A nanobody against a DUF3144 domain-containing protein

The surface that this nanobody covered on its target, a DUF3144 domain-containing protein, was almost entirely helical. It offered a patch of alanines and larger hydrophobic side chains, bordered by glutamates, glutamines and histidines. All the structures and outcomes here came from computer prediction, and real binding may differ.

The target sequence was: MNFHEMVQRFAAALPGTDSFKQANADCEAIIRDQPFQAGAAFLVAGFCRSYVLIYEDQGLEHDFALRNQRQLLEYMNSLQAALATCDHAIAHQALIEVVTHYARSERIF

The starting nanobody was: QVQLQESGGGLVQPGGSLRLSCAASGFTSETPLESWVRQAPGEGREWVSVIFDLPGFKYYVDSVKGRFTIARDNVKNTLYLLMDSLKSDDTAVYYCAKAVTLEDGGVRIYWGQGTQVTVSS

Here is the predicted structure of the unmutated complex.
Amino acid sequence: MNFHEMVQRFAAALPGTDSFKQANADCEAIIRDQPFQAGAAFLVAGFCRSYVLIYEDQGLEHDFALRNQRQLLEYMNSLQAALATCDHAIAHQALIEVVTHYARSERIF
Amino acid sequence: QVQLQESGGGLVQPGGSLRLSCAASGFTSETPLESWVRQAPGEGREWVSVIFDLPGFKYYVDSVKGRFTIARDNVKNTLYLLMDSLKSDDTAVYYCAKAVTLEDGGVRIYWGQGTQVTVSS
Repeated sequence: MNFHEMVQRFAAALPGTDSFKQANADCEAIIRDQPFQAGAAFLVAGFCRSYVLIYEDQGLEHDFALRNQRQLLEYMNSLQAALATCDHAIAHQALIEVVTHYARSERIF
Repeated sequence: QVQLQESGGGLVQPGGSLRLSCAASGFTSETPLESWVRQAPGEGREWVSVIFDLPGFKYYVDSVKGRFTIARDNVKNTLYLLMDSLKSDDTAVYYCAKAVTLEDGGVRIYWGQGTQVTVSS
């Protein structure tokens, strides 16, 4: 499992807690197997665990579930693009970018 | 059809300035990473500067900090690299590179053809 494969799976999934649970599981595999990607995977796993904790067993309105999926996917896309450069400094900057954006956001997960 | 075309390279004396341009066509509105990459003869590629789609962050390699500025003109869909105080070590082919999100959730990096920058006394 690598970060690219996880993003492809998440992008193809239906919005909701099942897709976030799957992304968390994929991130755990990435952390074990992909040292260069582990920081990005750790951040995404944290978002996924927070989402599941907040929203599991709630009947979310479809538009809200889609909004959550789109926000995480935006972060995943930024991280994936940085990881594709294979440059440690660029990968580090992408973590900062995502964390800063998240901190200024509504934090819906 | 995604295409990138660089321009603005040339011969300049040390201490001089150049502005590189990268015209883009066929891109979606989602390009999470836009960048300039350089390659000197016999060297590997070096990521010079990156602009992220999420606001507030620009990356520069240490050797160009304070001398180079990356900028984007969204109206013209053009990426710029403003190079000041050029040094002989800045001599390289400069490439525009953009990461694009694909419909399947993948990412592809597209590369321009390159523009030569030569700094010589």

Residues are numbered sequentially along each chain, without an antibody numbering scheme. At the start, the nanobody's CDR1 loop lay against target Asn77 and Ala81, CDR2 reached target Glu74, Tyr75 and the stretch from Ala89 to His101, and CDR3 spanned target Asn77 to Ala84 and extended to Gln8. Each variant was made from, and compared with, the best design up to that point, which we will call the parent sequence.

With alanine in place of Ile109 in CDR3, the nanobody was predicted to bind far more weakly. The isoleucine had rested against target Ala84. Shortening it may have removed hydrophobic support, but the variant could not be placed reliably on the target, so its contacts remained unknown.

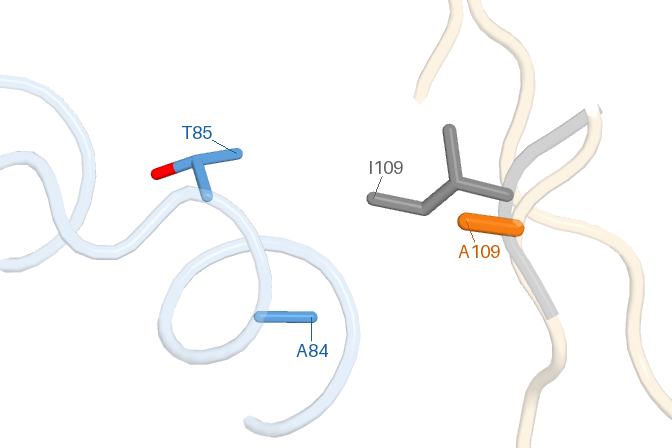
Alanine in place of Ile109 is shown near target Ala84 and Thr85, with the old side chain gray, the new one orange and target residues blue. Here and below, any dashes link polar atoms that lie close in one sampled model; the discussion ignores those that don't recur across predictions.

Arginine in place of Asp53, in CDR2, was predicted to improve binding greatly. The aspartate had held a negative charge close to target Glu74. Arginine only grazed that glutamate, so the benefit probably came from relieving repulsion more than from any tight pairing. Nearby, binder Phe52 gained contact with target Ala82, and binder Leu54 traded packing against target Glu97 for Ser78. This variant became the parent sequence.

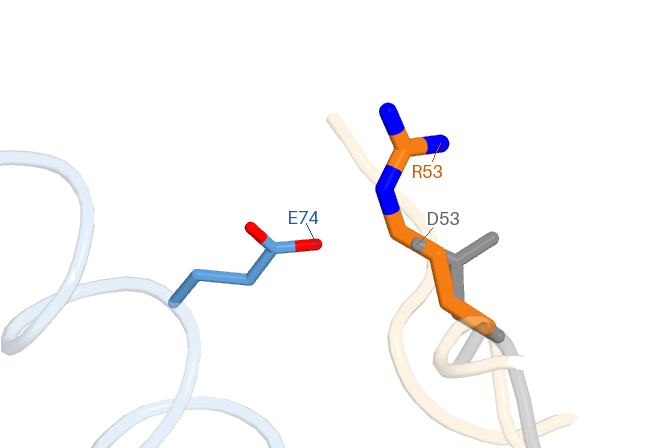
Arginine in place of Asp53 is shown with target Glu74.

Leucine in place of Phe52, also in CDR2, reduced predicted binding. The aromatic ring had reached target Ala82, Gln93, Ala94 and Glu97, whereas leucine kept only Ala94 and Glu97. Binder Phe57 picked up target Gln93, but the smaller side chain apparently filled this site less well.

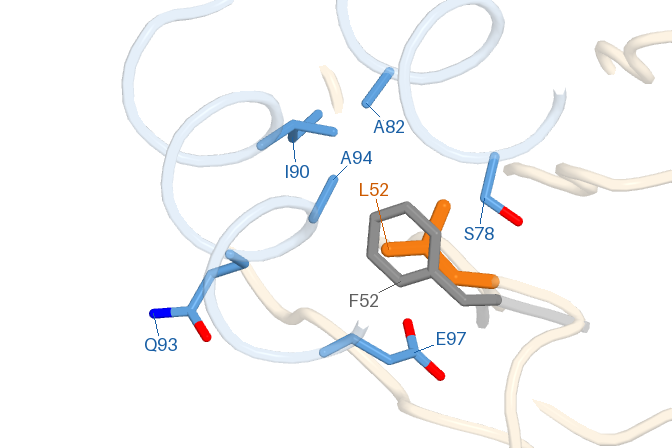
Leucine in place of Phe52 is shown among target residues including Ala82, Gln93, Ala94 and Glu97.

A variant with methionine in place of Leu33 in CDR1 and glycine in place of Ala99 in CDR3 was expected to be a weaker binder. Methionine kept target Ala81 but exchanged Ala82 for Thr85, while glycine gave up the alanine's contact with target Ala81. Either replacement could have loosened the fit there.

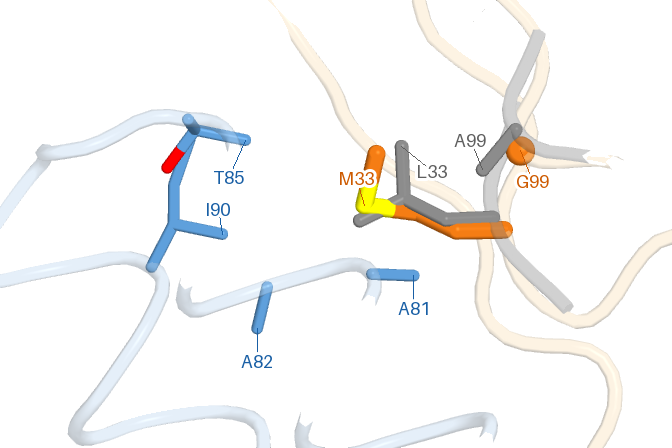
Methionine in place of Leu33 and glycine in place of Ala99 are shown with target Ala81, Ala82, Thr85 and Ile90.

Tryptophan in place of Ala99 was predicted to impair binding severely. It touched target Thr85 as well as Ala81, but binder Val107 lost target Ala81, binder Leu54 lost target Ser78, and binder Asp104 lost its hydrogen bond to target Gln8. The large ring probably wedged the surfaces apart where a methyl group had fitted.

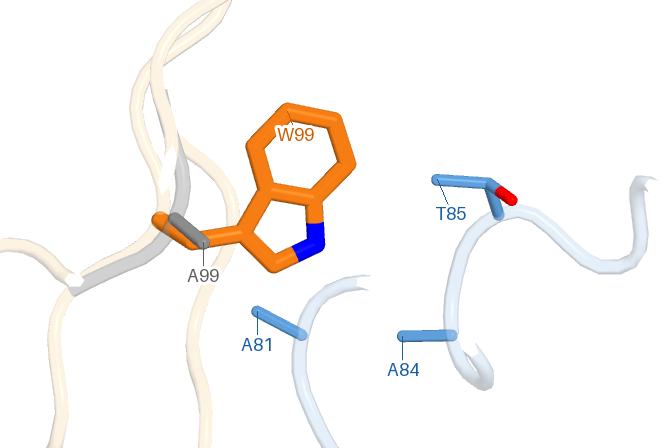
Tryptophan in place of Ala99 is shown with target Ala81, Ala84 and Thr85.

With aspartate in place of Gly56 in CDR2, predicted binding was essentially unchanged. Glycine had brushed target Glu97, and aspartate found no lasting partner. Gains and losses elsewhere may have cancelled: binder Phe52, for example, gained target Ile90 but lost Gln93 and Glu97. The parent sequence kept its glycine.

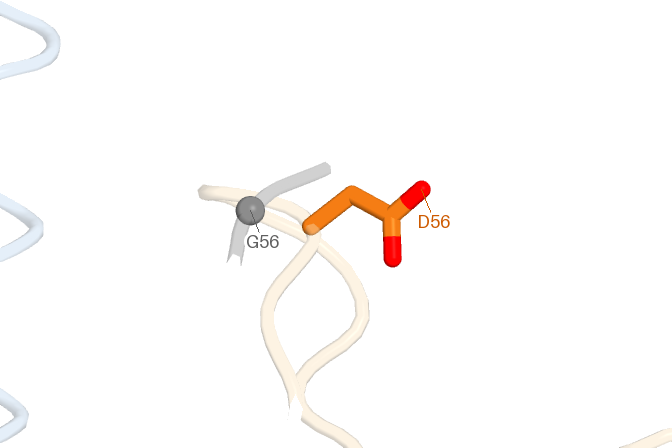
Aspartate in place of Gly56 is shown with the old binder laid onto the new pose and no target residue near enough to draw.

Glycine in place of Ser29 in CDR1, together with glycine in place of Asp104 in CDR3, improved predicted binding. Position 29 had no persistent target contact before or after, and position 104 gave up its hydrogen bond to target Gln8. Binder Val107, however, gained a backbone hydrogen bond to target His4 and contact with Asn77, while CDR2 lost some packing. A more flexible CDR3 may have settled better, though neither replacement was tested alone. Both entered the parent sequence.

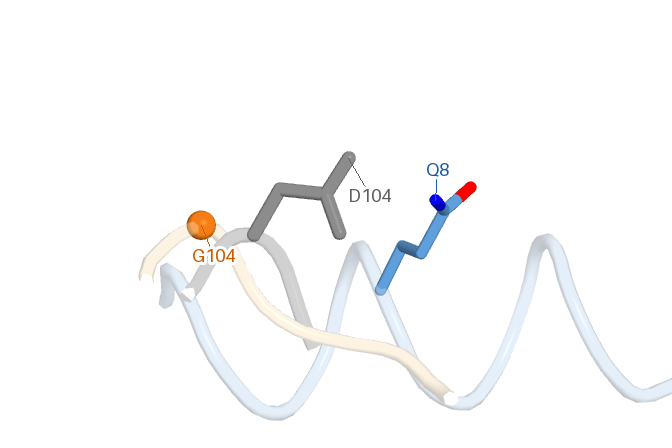
Glycine in place of Asp104 is shown with target Gln8.

Leucine in place of Ile109 left predicted binding about the same and was not kept. It touched target Ala84 more lightly than isoleucine had. Set beside the alanine result, this suggested that hydrophobic bulk here mattered more than close contact with that one residue.

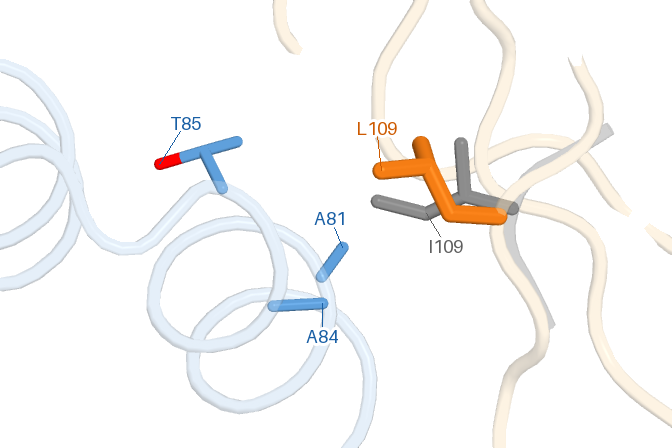
Leucine in place of Ile109 is shown with target Ala81, Ala84 and Thr85.

A variant carrying tyrosine in place of Pro32 in CDR1 and serine in place of Gly105 in CDR3 was expected to bind about as well as the parent sequence. Proline had lain against target Asn77 and Ala81, whereas tyrosine met Glu74, Asn77 and Ser78 and formed a hydrogen bond to Glu74. Serine, like glycine, only skimmed the target, and binder Val107 lost its bond to target His4. The new contacts brought no net gain, and neither replacement was carried forward.

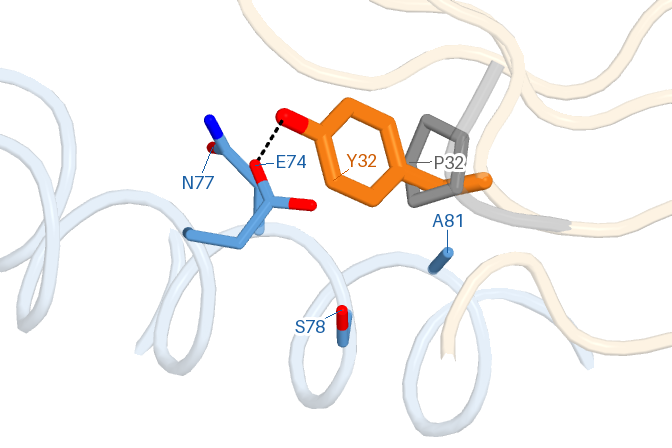
Tyrosine in place of Pro32 is shown with target Glu74, Asn77, Ser78 and Ala81.

Phenylalanine in place of Leu33, with serine in place of Gly106 in CDR3, sharply reduced predicted binding. Like methionine, the ring exchanged target Ala82 for Thr85, while position 106 remained in only light contact. Binder Ala99 lost target Ala81, and binder Val107 lost its bond to target His4. Crowding by the ring was plausible, but the serine could also have disturbed CDR3.

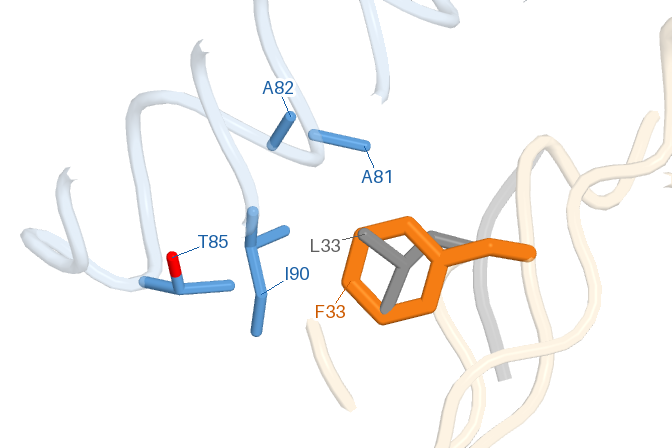
Phenylalanine in place of Leu33 is shown with target Ala81, Ala82, Thr85 and Ile90.

With valine in place of Leu33 and aspartate in place of Phe57 in CDR2, the nanobody was expected to be a much weaker binder. The shorter valine reached target Ala81 but no longer Ala82. Aspartate removed an aromatic contact with target Ile96 and put a negative charge beside target Glu97. Lost packing and repulsion may both have contributed, in unknown shares.

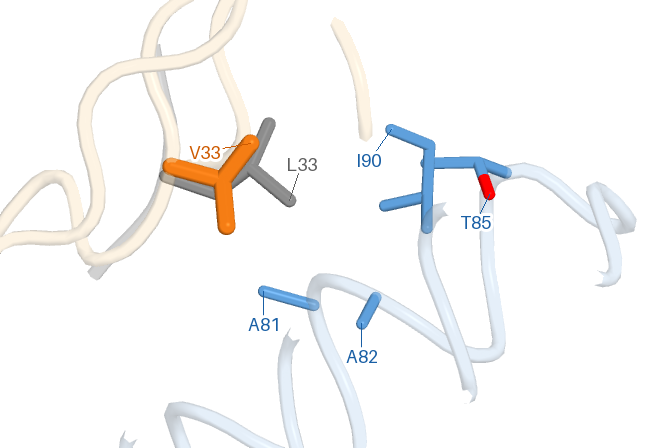
Valine in place of Leu33 is shown with target Ala81, Ala82, Thr85 and Ile90.

Glutamate in place of Gly105 was predicted to impair binding. Glycine had lightly touched target Gln8 and Ala11. Glutamate made a backbone hydrogen bond to Gln8, while the bond from binder Val107 to target His4 disappeared. That bond had also vanished without a net penalty in the variant with serine here, so the contacts did not fully explain the result.

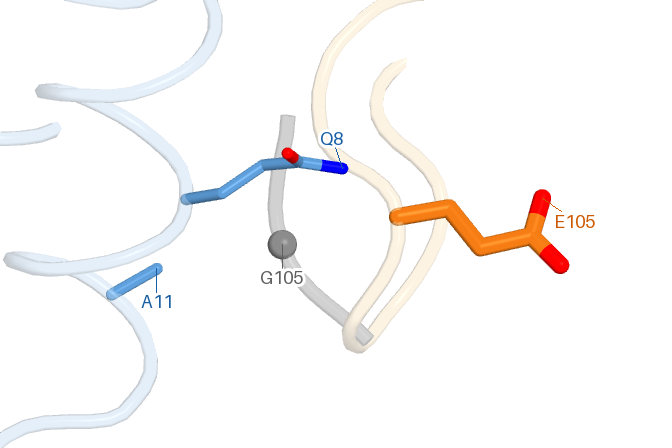
Glutamate in place of Gly105 is shown with target Gln8 and Ala11.

With tyrosine in place of Ala99, the variant was predicted to bind far more weakly. The ring spread beyond target Ala81 to Ala84 and Thr85, but binder Ile109 lost target Ala84, binder Leu54 lost target Val98, and the bond to target His4 was broken. As with tryptophan, a bulky residue seemed to make contacts at its neighbours' expense.

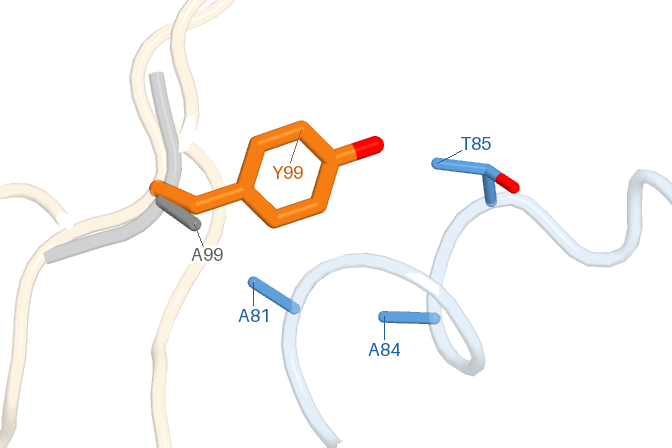
Tyrosine in place of Ala99 is shown with target Ala81, Ala84 and Thr85.

Histidine in place of Tyr59, in CDR2, made little difference to predicted binding. Tyrosine had sat against target Ala89 and Ile90, and histidine only brushed these and Gln93, suggesting that close packing here was dispensable. The parent sequence retained tyrosine.

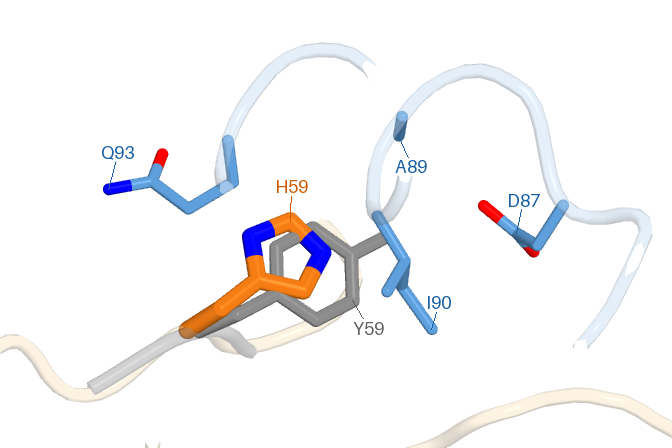
Histidine in place of Tyr59 is shown with target Asp87, Ala89, Ile90 and Gln93.

With leucine in place of Pro55 in CDR2, the nanobody was predicted to bind more tightly. Proline had scarcely reached target Glu97 and His101. Leucine settled against both, and against Thr100, and made a backbone hydrogen bond to Glu97. Binder Gly56 gained a backbone bond to the same glutamate, and binder Phe52 gained contact with target Ile90. Proline lacks an amide hydrogen and restricts the backbone, so leucine probably helped the loop form hydrogen bonds as well as adding hydrophobic surface. This became the parent sequence.

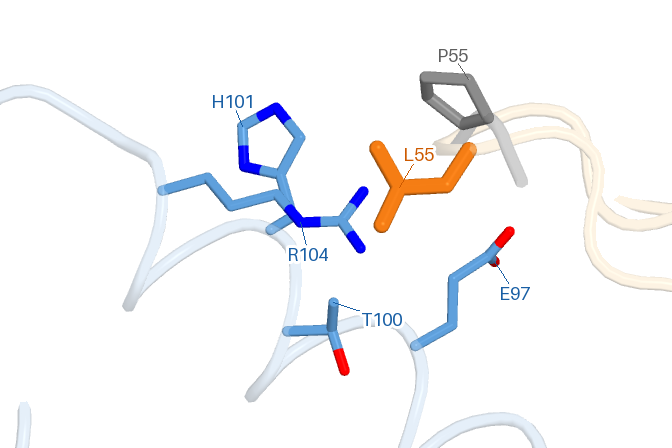
Leucine in place of Pro55 is shown with target Glu97, Thr100, His101 and Arg104.

Histidine in place of Gly106 left predicted binding effectively unchanged. Where glycine had made only glancing contacts, histidine lay against target Gln8 and hydrogen-bonded to it, and binder Gly105 gained a backbone bond to target His4. Such polar contacts may do little more than replace bonds to water. The replacement was not kept.

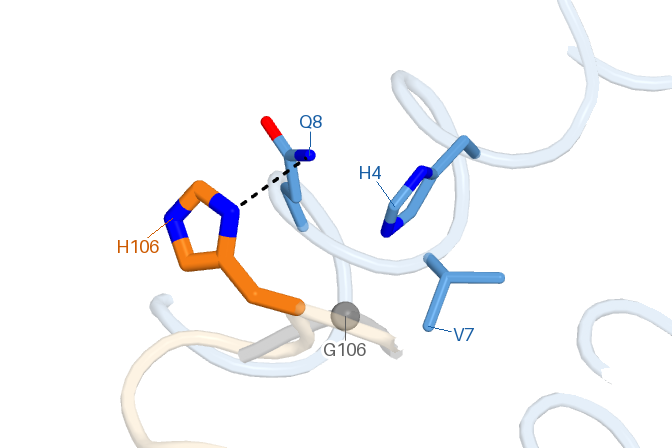
Histidine in place of Gly106 is shown with target His4, Val7 and Gln8.

The best design overall therefore carried Gly29, Arg53, Leu55 and Gly104. It was expected to be a far stronger binder than the starting nanobody, and its interface was modelled with confidence.

Its sequence was: QVQLQESGGGLVQPGGSLRLSCAASGFTGETPLESWVRQAPGEGREWVSVIFRLLGFKYYVDSVKGRFTIARDNVKNTLYLLMDSLKSDDTAVYYCAKAVTLEGGGVRIYWGQGTQVTVSS

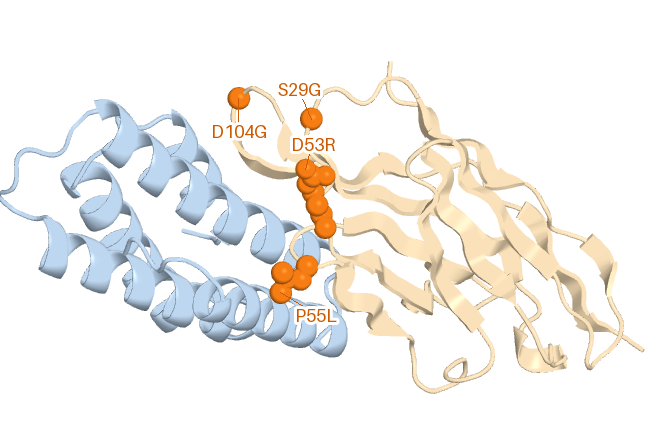
The whole final complex is shown with the target pale blue, the binder pale orange and side chains that differ from the start as orange spheres.

Taken together, the predictions favored a hydrophobic CDR2, with an aromatic ring at binder position 52 against target Ile90, Gln93 and Ala94, leucines at binder positions 54 and 55 around target Glu97 and His101, and a backbone able to hydrogen-bond to that glutamate. Over target Ala81 to Ala84, they favored a small alanine at binder position 99 and a larger aliphatic residue at 109. Binder Leu33 and Phe57 also looked worth keeping, although they were changed only in paired replacements. The predictions argued against bulky rings at binder position 99, acidic residues at 53 and 105, and probably an acid at 57, while extra hydrogen bonds to target Gln8 brought no predicted gain.